User: How can an antibody grip a helical surface where greasy side chains lie among charged and polar ones? My target is an HTH araC/xylS-type domain-containing protein.

Target sequence: MSRLFSGETGLSVRRWRRQMHVVVALPMLAGGKTVQAIADELGYDSAGAFVTMFRKTVGAPPKRFLAERSTRLRGPSLSAGNPSGTAR

Starting Fv: VH: QVQLQQPGAELVKPGASVKMSCKASGYTFFFHLLTWVKQRPGQGLEWIGDIFPFTEFTNYNEKFKSKATLTVDTSSSTAYMQLRSLTSEDSAVYYCARLDFYTGTLIIKGSYWGQGTSVTVSS VL: DIVLTQSPVSLAVSLGQRATISCRASESVTDSLFNGMYWYQQKPGQAPKLLIYRVSNLASGIPARFSGSGSRTDFTLTIHPVEADDVATYYCQQFNPPQPTFGGGTKLEIK

Predicted starting complex, target first:
């Protein structure tokens, strides 16, 4: 039997899940879905819970990124921060 | 249309390192997870790891943590994988892929794979 | 890690007949957000191609003669009717955290 992830399995899985939620959320945000609709789709209890996760993972709330995007060029020129969410 | 371009072949010596590219086009590189997969001749697929260009978060298969390093250059929409300390066991085709997966109401269009880089480790 | 065991390793099926490929997981694979069983087709010299996502959903552009089913530890890909274009190796894949894994593959040939 493999190590049970040295007691870090819960943290590693949660970090991975947060990244995946952002992966799904970004196209939805760009396509104009509301934060509430995204929270519902991803199974968050509230829009606030989703915003908290997003801020922790990305370094800024979803609203901040939408506002910044509307004033800048689209596509690969996005300069989202490099969150220090260390994967393990 | 989504494309992932990889160099076709790399011939390398044992003990050396190789860094291979995966150049993306036809989609917003920043928004999508990129996955790397190994396939040795006549064998199945083995997940190496993935990278999320937006956050640069990486998730590695434990078997590959000391072998592979995943990076991205968002200005050129290119992902890289470096393999180090090469041995004959590293001779394989290496794919980069964008694997779409959603639940709920979203429709999955499919998956997008590069054609693979064939790495040959020989003296 | 969840080990996926495919059976048979290879099979030969007559044109127009049914091919059945099994994938057994060492632990339950739940069908939830991001999780589930995926099926890929790989033809010689080509990259894999997604057929089925989340157990039973047909990927875009894949013909309806491909179908998937199963739950928990036992999953099946069915091809009916088998056509000559289906000669390939088929892989199952799961996405349960912390890491995805692939089955060992099943090679389909025409009798």
């Amino acid at each position: 039997m493999s190590r049970l992830f040295s007691g870090e399995t819960g943290l590693s899985v949660r970090r991975w899940r947060r990244q995946m939620h952002v992966v799904v959320a970004l196209p939805m945000l760009a396509g104009g879905k509301t934060v509430q609709a995204i929270a519902d789709e991803l199974g968050y209890d509230s829009a606030g819970a989703f915003v908290t996760m997003f801020r922790k993972t990305v370094g800024a709330p979803p609203k901040r990124f939408l506002a910044e995007r509307s004033t800048r060029l689209r596509g690969p020129s996005l300069s989202a921060g490099n969150p220090s969410g260390t994967a393990r | 249309q989504v494309q992932l371009q990889q160099p076709g072949a790399e011939l390398v010596k044992p003990g050396a390192s190789v860094k291979m590219s995966c150049k993306a086009s036809g989609y917003t590189f920043f928004f999508h997870l990129l996955t790397w997969v190994k396939q040795r001749p006549g064998q199945g697929l083995e997940w190496i790891g993935d990278i999320f260009p937006f956050t640069e978060f990486t998730n590695y298969n434990e078997k590959f943590k000391s072998k592979a390093t995943l990076t991205v250059d968002t200005s050129s929409s290119t992902a890289y994988m470096q393999l180090r300390s090469l041995t004959s066991e590293d001779s394989a085709v290496y794919y980069c892929a964008r694997l779409d997966f959603y639940t709920g109401t979203l429709i999955i269009k499919g998956s997008y794979w590069g054609q693979g880089t064939s790495v040959t480790v020989s003296s | 890690d969840i080990v996926l065991t495919q059976s048979p390793v290879s099979l030969a099926v007559s044109l127009g007949q049914r091919a059945t490929i099994s994938c057994r997981a060492s632990e339950s694979v739940t069908d939830s957000l991001f999780n589930g069983m995926y099926w890929y087709q790989q033809k010689p010299g080509q990259a894999p191609k997604l057929l089925i996502y989340r157990v039973s959903n047909l990927a875009s552009g894949i013909p309806a003669r491909f179908s998937g089913s199963g739950s928990r530890t036992d999953f099946t890909l069915t091809i009916h009717p088998v056509e000559a274009d289906d000669v390939a190796t088929y892989y199952c894949q799961q996405f349960n955290p912390p890491q995805p894994t692939f089955g060992g593959g099943t090679k389909l040939e025409i009798k």

Reply: It must cover the nonpolar surface without stranding polar groups away from water. All structures and effects here are predictions, with no measurements behind them. Numbering runs sequentially along each chain; binder residues are marked VH or VL, and unmarked ones are the target's.

User: VH F31 touches L26 and L78, VH T55 hydrogen-bonds to Q19, VH F57 covers R15, W16 and Q19, and VL P97 meets V13 and W16. Is VH F31L/T55W/F57T with VL P97E a help, a hindrance or neither?

Reply: A predicted hindrance. VH L31 keeps L26 and VH W55 reaches Q19, V22 and T57, but the hydrogen bond goes, and VH T57 and VL E97 disengage. Uncovering W16 may contribute.

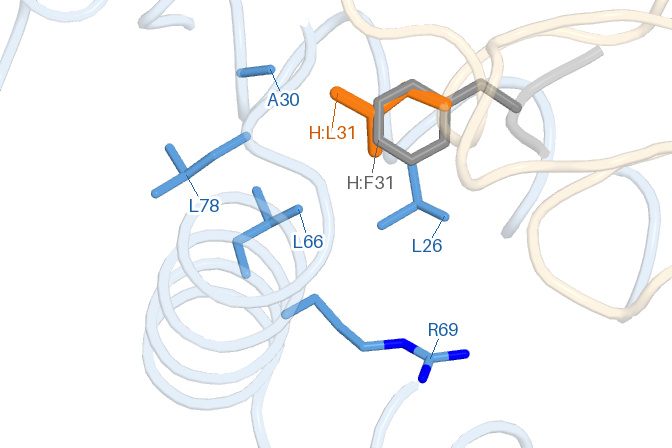
VH F31L near L26 and L78, with the old side chain gray, the new orange and target residues blue. These views use one predicted model apiece and draw its polar contacts as dashes; the text goes by what most predictions agree on, which may be fewer bonds.

User: VH F101 touches M20, VH Y102 touches V24, and VH T105 hydrogen-bonds to E41. Can VH F31Y/F101V/Y102D/T105E be regarded as beneficial?

Reply: No, it is predicted to be detrimental. VH Y31 moves to A30 and F65, while the other new residues lose contact. Acidic side chains may suit neither nonpolar V24 nor negative E41.

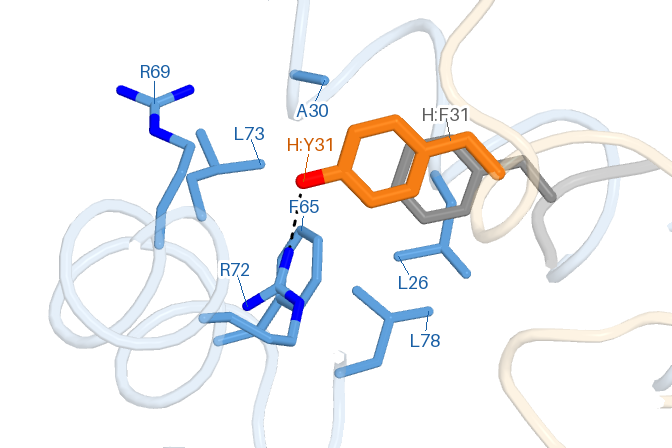
VH F31Y near L26, A30 and F65.

User: VH T28 grazes G75, VH L106 skims V24, M28 and E41, and VL F34 covers W16, M20, H21 and V24. Is VH T28E/F57L/L106R with VL F34I likely to gain or lose affinity?

Reply: It is expected to lose. VH E28 forms a salt bridge with R69, but VH R106 holds nothing, and neither VH L57 nor VL I34 reaches W16. The lost rings may outweigh the charge pair.

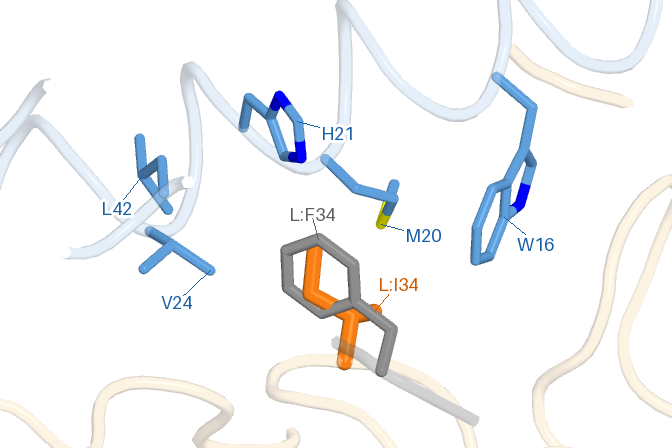
VL F34I near W16, M20, H21 and V24.

User: What does VH F57A alone, removing the ring against R15, W16 and Q19, do to affinity?

Reply: It reduces predicted affinity. Alanine only brushes R15 and Q19, the pose shifts, and VH T55 loses its hydrogen bond. The ring probably steadies this loop.

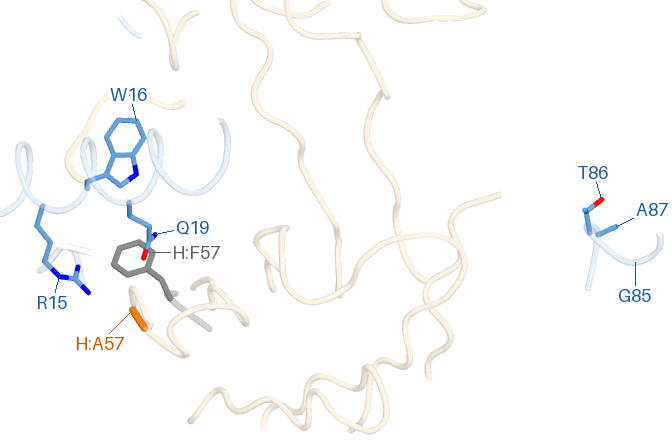
VH F57A near R15, W16 and Q19.

User: Would VH F57L, keeping more bulk at that patch, outcompete the starting design?

Reply: No, it is predicted to lose. Leucine also misses W16, and the VH T55 bond to Q19 again disappears. Hydrophobicity alone seems insufficient without a broad, flat face.

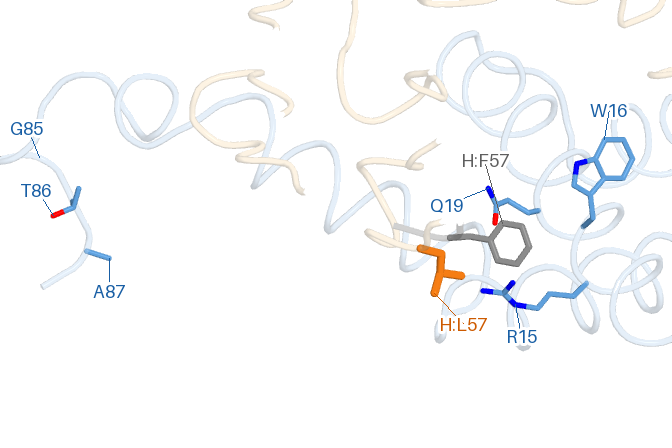
VH F57L near R15, W16 and Q19.

User: VH F54 lies against V22, L26, V58 and F65. What is your verdict on VH F54L?

Reply: A predicted help, making this the best design so far. Leucine keeps only V58 and F65 as the pose shifts. It may fit this nonpolar patch more comfortably, though the contacts alone do not explain the gain.

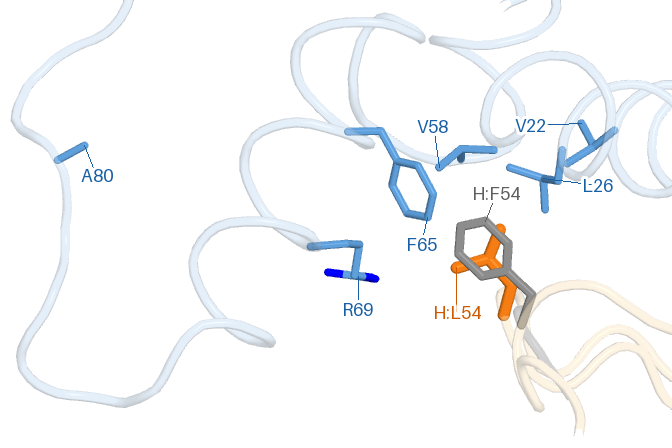
VH F54L near V22, L26, V58 and F65.

User: On that design, VH G104 grazes E41. Is VH G104A beneficial?

Reply: No, it is computed to be inconsequential. Alanine also only grazes E41, so its methyl apparently adds little. Ties are not carried forward.

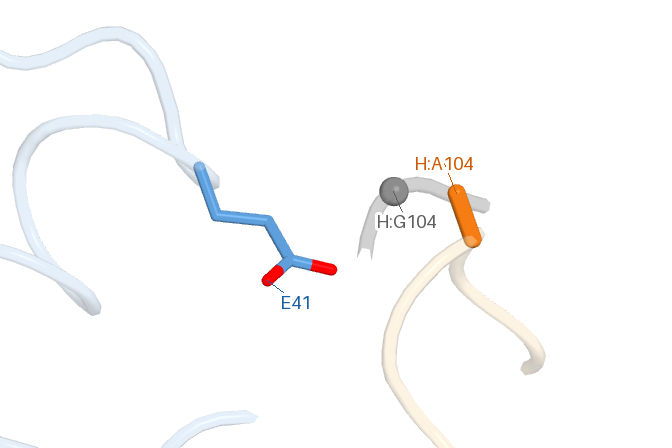
VH G104A near E41.

User: VH F30, in CDR-H1, lightly touches L26 and R69. Assess whether VH F30T gains or loses affinity.

Reply: It gains predicted affinity and joins VH F54L in the best design so far. Threonine stays just as peripheral, but neighbouring VH F31 now rests against R69. Removing an underused ring may let that neighbour settle.

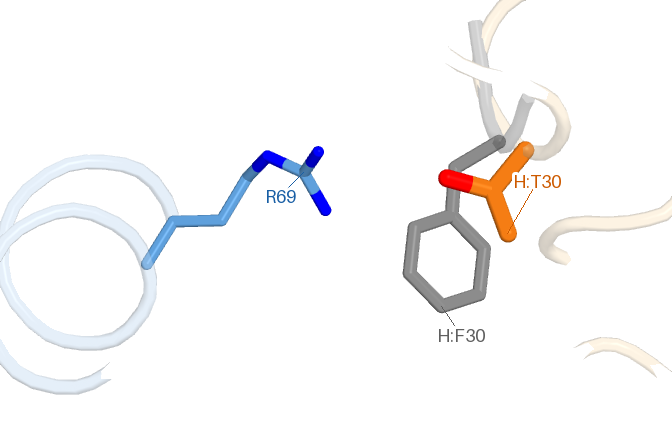
VH F30T near R69.

User: VH G104 now has no lasting contact. What does VH G104A do here?

Reply: It leaves predicted affinity alone. Backbone hydrogen bonds link VH A104 and VH T105 to E41, perhaps merely replacing bonds to water.

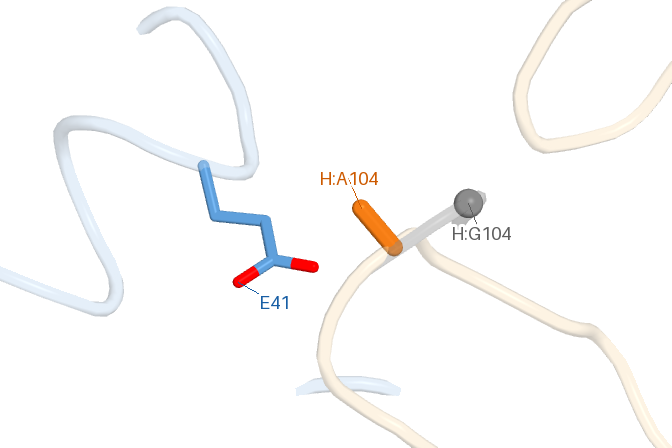
VH G104A beside E41.

User: VL Q99, in CDR-L3, does not engage the target. Would VL Q99I outcompete the best design so far?

Reply: Plausibly not; they are modelled as evenly matched. Isoleucine finds no partner either.

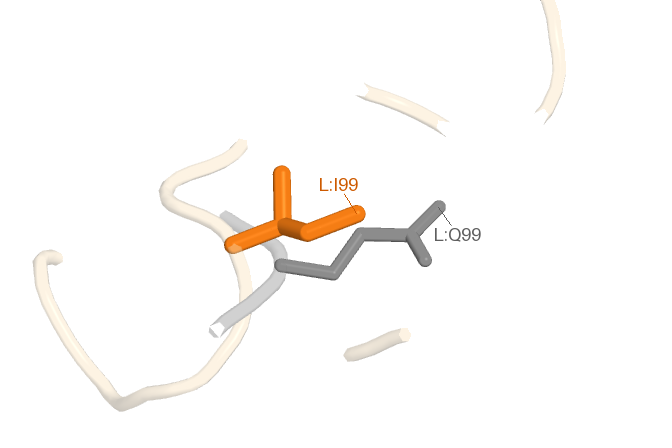
VL Q99I, with no target residue close enough to draw.

User: VH F57 still covers R15, W16 and Q19. Does VH F57T help, hinder or neither?

Reply: It hinders predicted binding. Threonine only skims R15 and Q19, and VH T55 loses its hydrogen bond. VH N59 leaves W16 and bonds to R15, apparently a poor exchange for the ring.

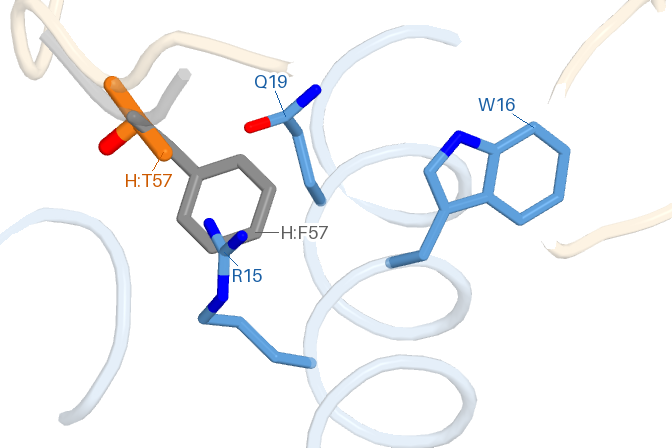
VH F57T near R15, W16 and Q19.

User: VH D50 has no stable contact, VH L54 meets V58 and F65, and VL L33 brushes H21 and L42. Is VH D50S/L54F/F57H with VL L33V beneficial?

Reply: No, it is predicted to be severely detrimental. VH S50 remains unengaged, VH F54 keeps the same partners, and VL V33 closes on H21 and L42, but VH H57 abandons R15 and W16. That smaller, polar ring and the undoing of VH F54L are plausible causes, though their shares are unknown.

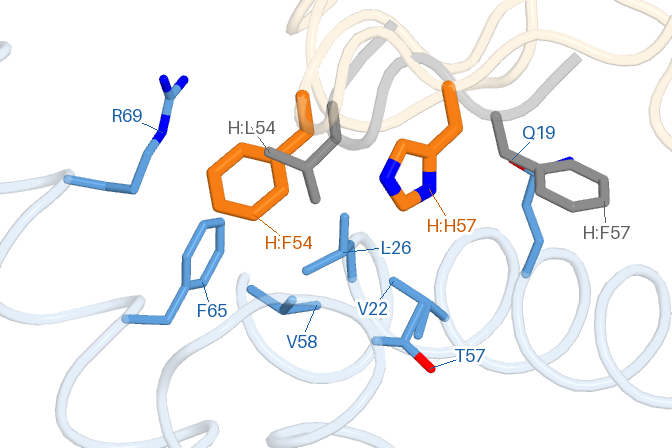
VH L54F/F57H near Q19, T57, V58 and F65.

User: VH T105 now only grazes E41. Should VH T105S gain or lose affinity?

Reply: Likely neither; predicted affinity holds. Serine hydrogen-bonds to E41, while VL F34 loses W16, possibly cancelling any benefit.

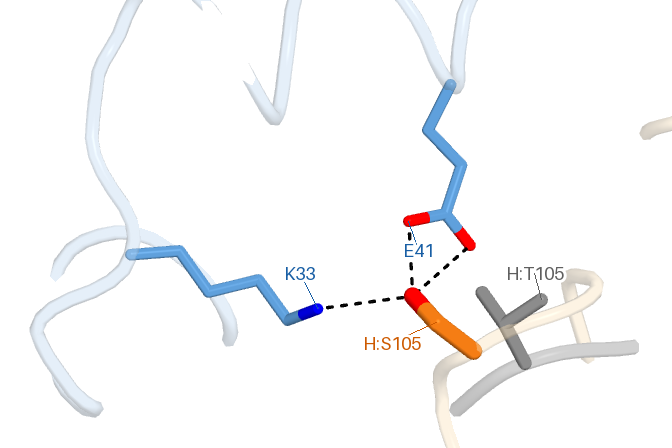
VH T105S near K33 and E41.

User: VH H32 lacks a steady partner. What does VH H32Y do to affinity?

Reply: Computed affinity stays about level. Tyrosine reaches P27, perhaps too small a contact to matter.

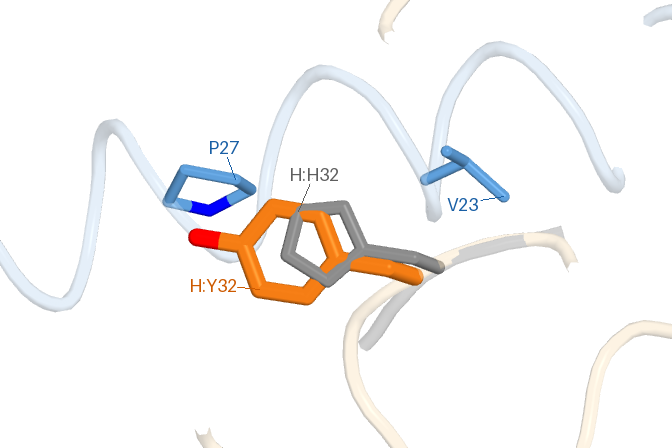
VH H32Y near V23 and P27.

User: Would VH F57Y, adding a hydroxyl to the ring over R15, W16 and Q19, outcompete the best design so far?

Reply: Plausibly not; the prediction is a draw. Tyrosine retains those partners despite a shifted pose, suggesting that the six-membered aromatic ring is what counts.

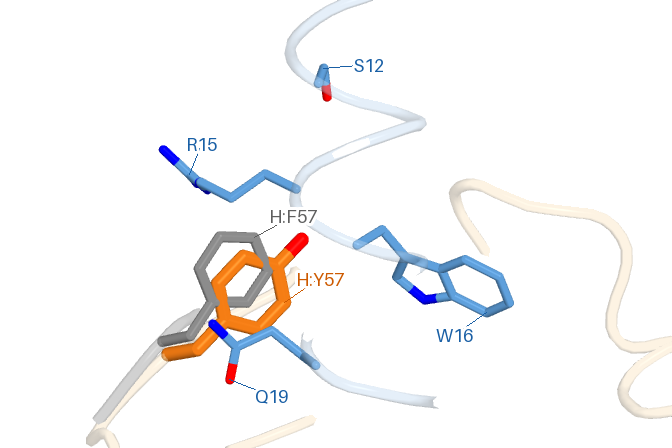
VH F57Y near R15, W16 and Q19.

User: VH E56 and VH G104 are unengaged, VL F95 skims W16, and VL P97 meets V13 and W16. What is your verdict on VH E56G/G104A with VL F95Q/P97G?

Reply: A predicted help, and this variant becomes the best design so far. VH G56 and VH A104 hold nothing, while VL Q95 and VL G97 only brush W16. However, the pose shifts, bringing VH F101 and VH L106 onto V24 and VH I108 onto P27. Better seating of CDR-H3 may explain the gain, but no single change can claim it.

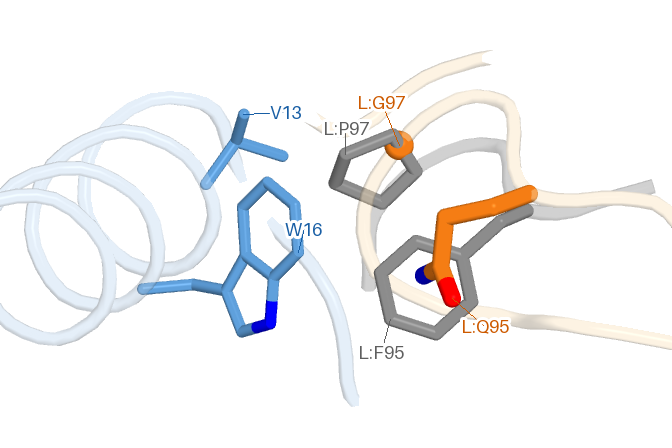
VL F95Q/P97G near V13 and W16.

User: In that design, VH T105 touches and hydrogen-bonds to E41. Can VH T105Y be considered beneficial?

Reply: No, it is predicted to be inconsequential. Tyrosine lies against M28 and E41 without the bond, while VH L106 loses V24 and M28, which looks like an even trade.

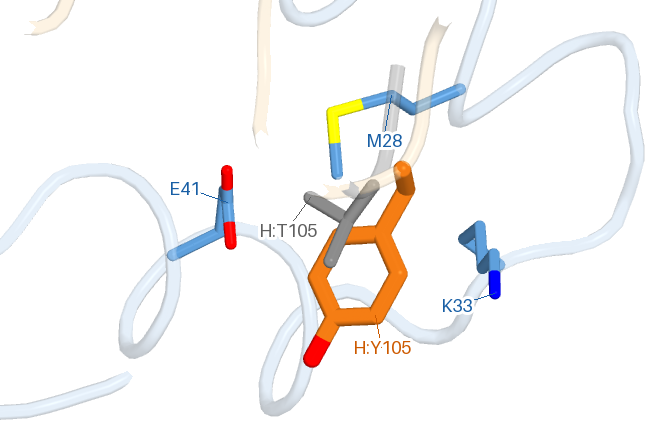
VH T105Y near M28, K33 and E41.

User: VH I107 lightly touches P27, M28 and G31. Is VH I107A likely to gain or lose affinity?

Reply: Neither; affinity is expected to hold. Alanine gives up those glancing contacts, which probably contribute little.

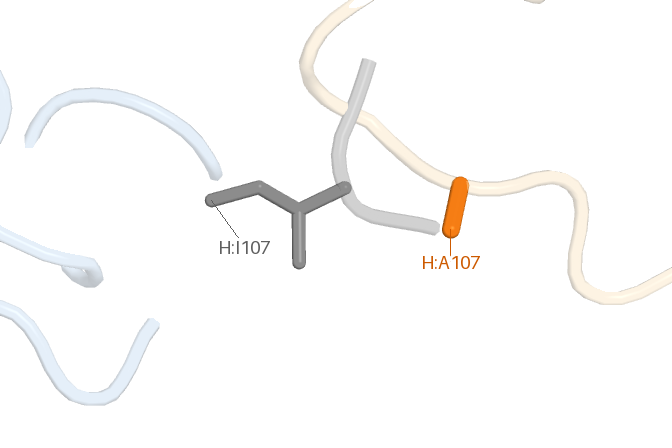
VH I107A, with the old binder laid onto the new pose and no target residue close enough to draw.

User: Which design is best overall, and what does this target want?

Reply: The best carries VH F30T/F54L/E56G/G104A and VL F95Q/P97G. It is predicted to bind far better than the start, with a confidently modelled interface.

Its sequence: VH: QVQLQQPGAELVKPGASVKMSCKASGYTFTFHLLTWVKQRPGQGLEWIGDIFPLTGFTNYNEKFKSKATLTVDTSSSTAYMQLRSLTSEDSAVYYCARLDFYTATLIIKGSYWGQGTSVTVSS VL: DIVLTQSPVSLAVSLGQRATISCRASESVTDSLFNGMYWYQQKPGQAPKLLIYRVSNLASGIPARFSGSGSRTDFTLTIHPVEADDVATYYCQQQNGPQPTFGGGTKLEIK

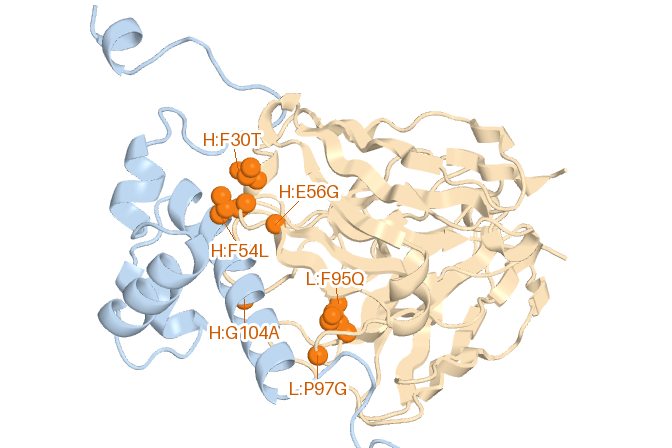
The final complex, with the target pale blue, the binder pale orange and changed side chains as orange spheres.

The predictions most clearly favor phenylalanine or tyrosine at VH 57, against R15, W16 and Q19. They prefer leucine over phenylalanine at VH 54, beside V58 and F65, and threonine over phenylalanine at peripheral VH 30.

The favored design also spreads nonpolar side chains across the helices, though their individual worth is untested. VH F31 and VH F52 flank L26, VH L33, VH F101 and VL F34 surround M20, VH L106 and VH I108 cover V24, P27 and M28, and VL P98 meets V13 and W16. Small polar VH T55 and VH T105 hydrogen-bond to Q19 and E41, respectively.

The predictions discourage small or aliphatic residues at VH 57 and, less certainly, acidic replacements in CDR-H3 or loss of the VL F34 ring. Extra contacts with E41 or P27 do not by themselves ensure a predicted gain.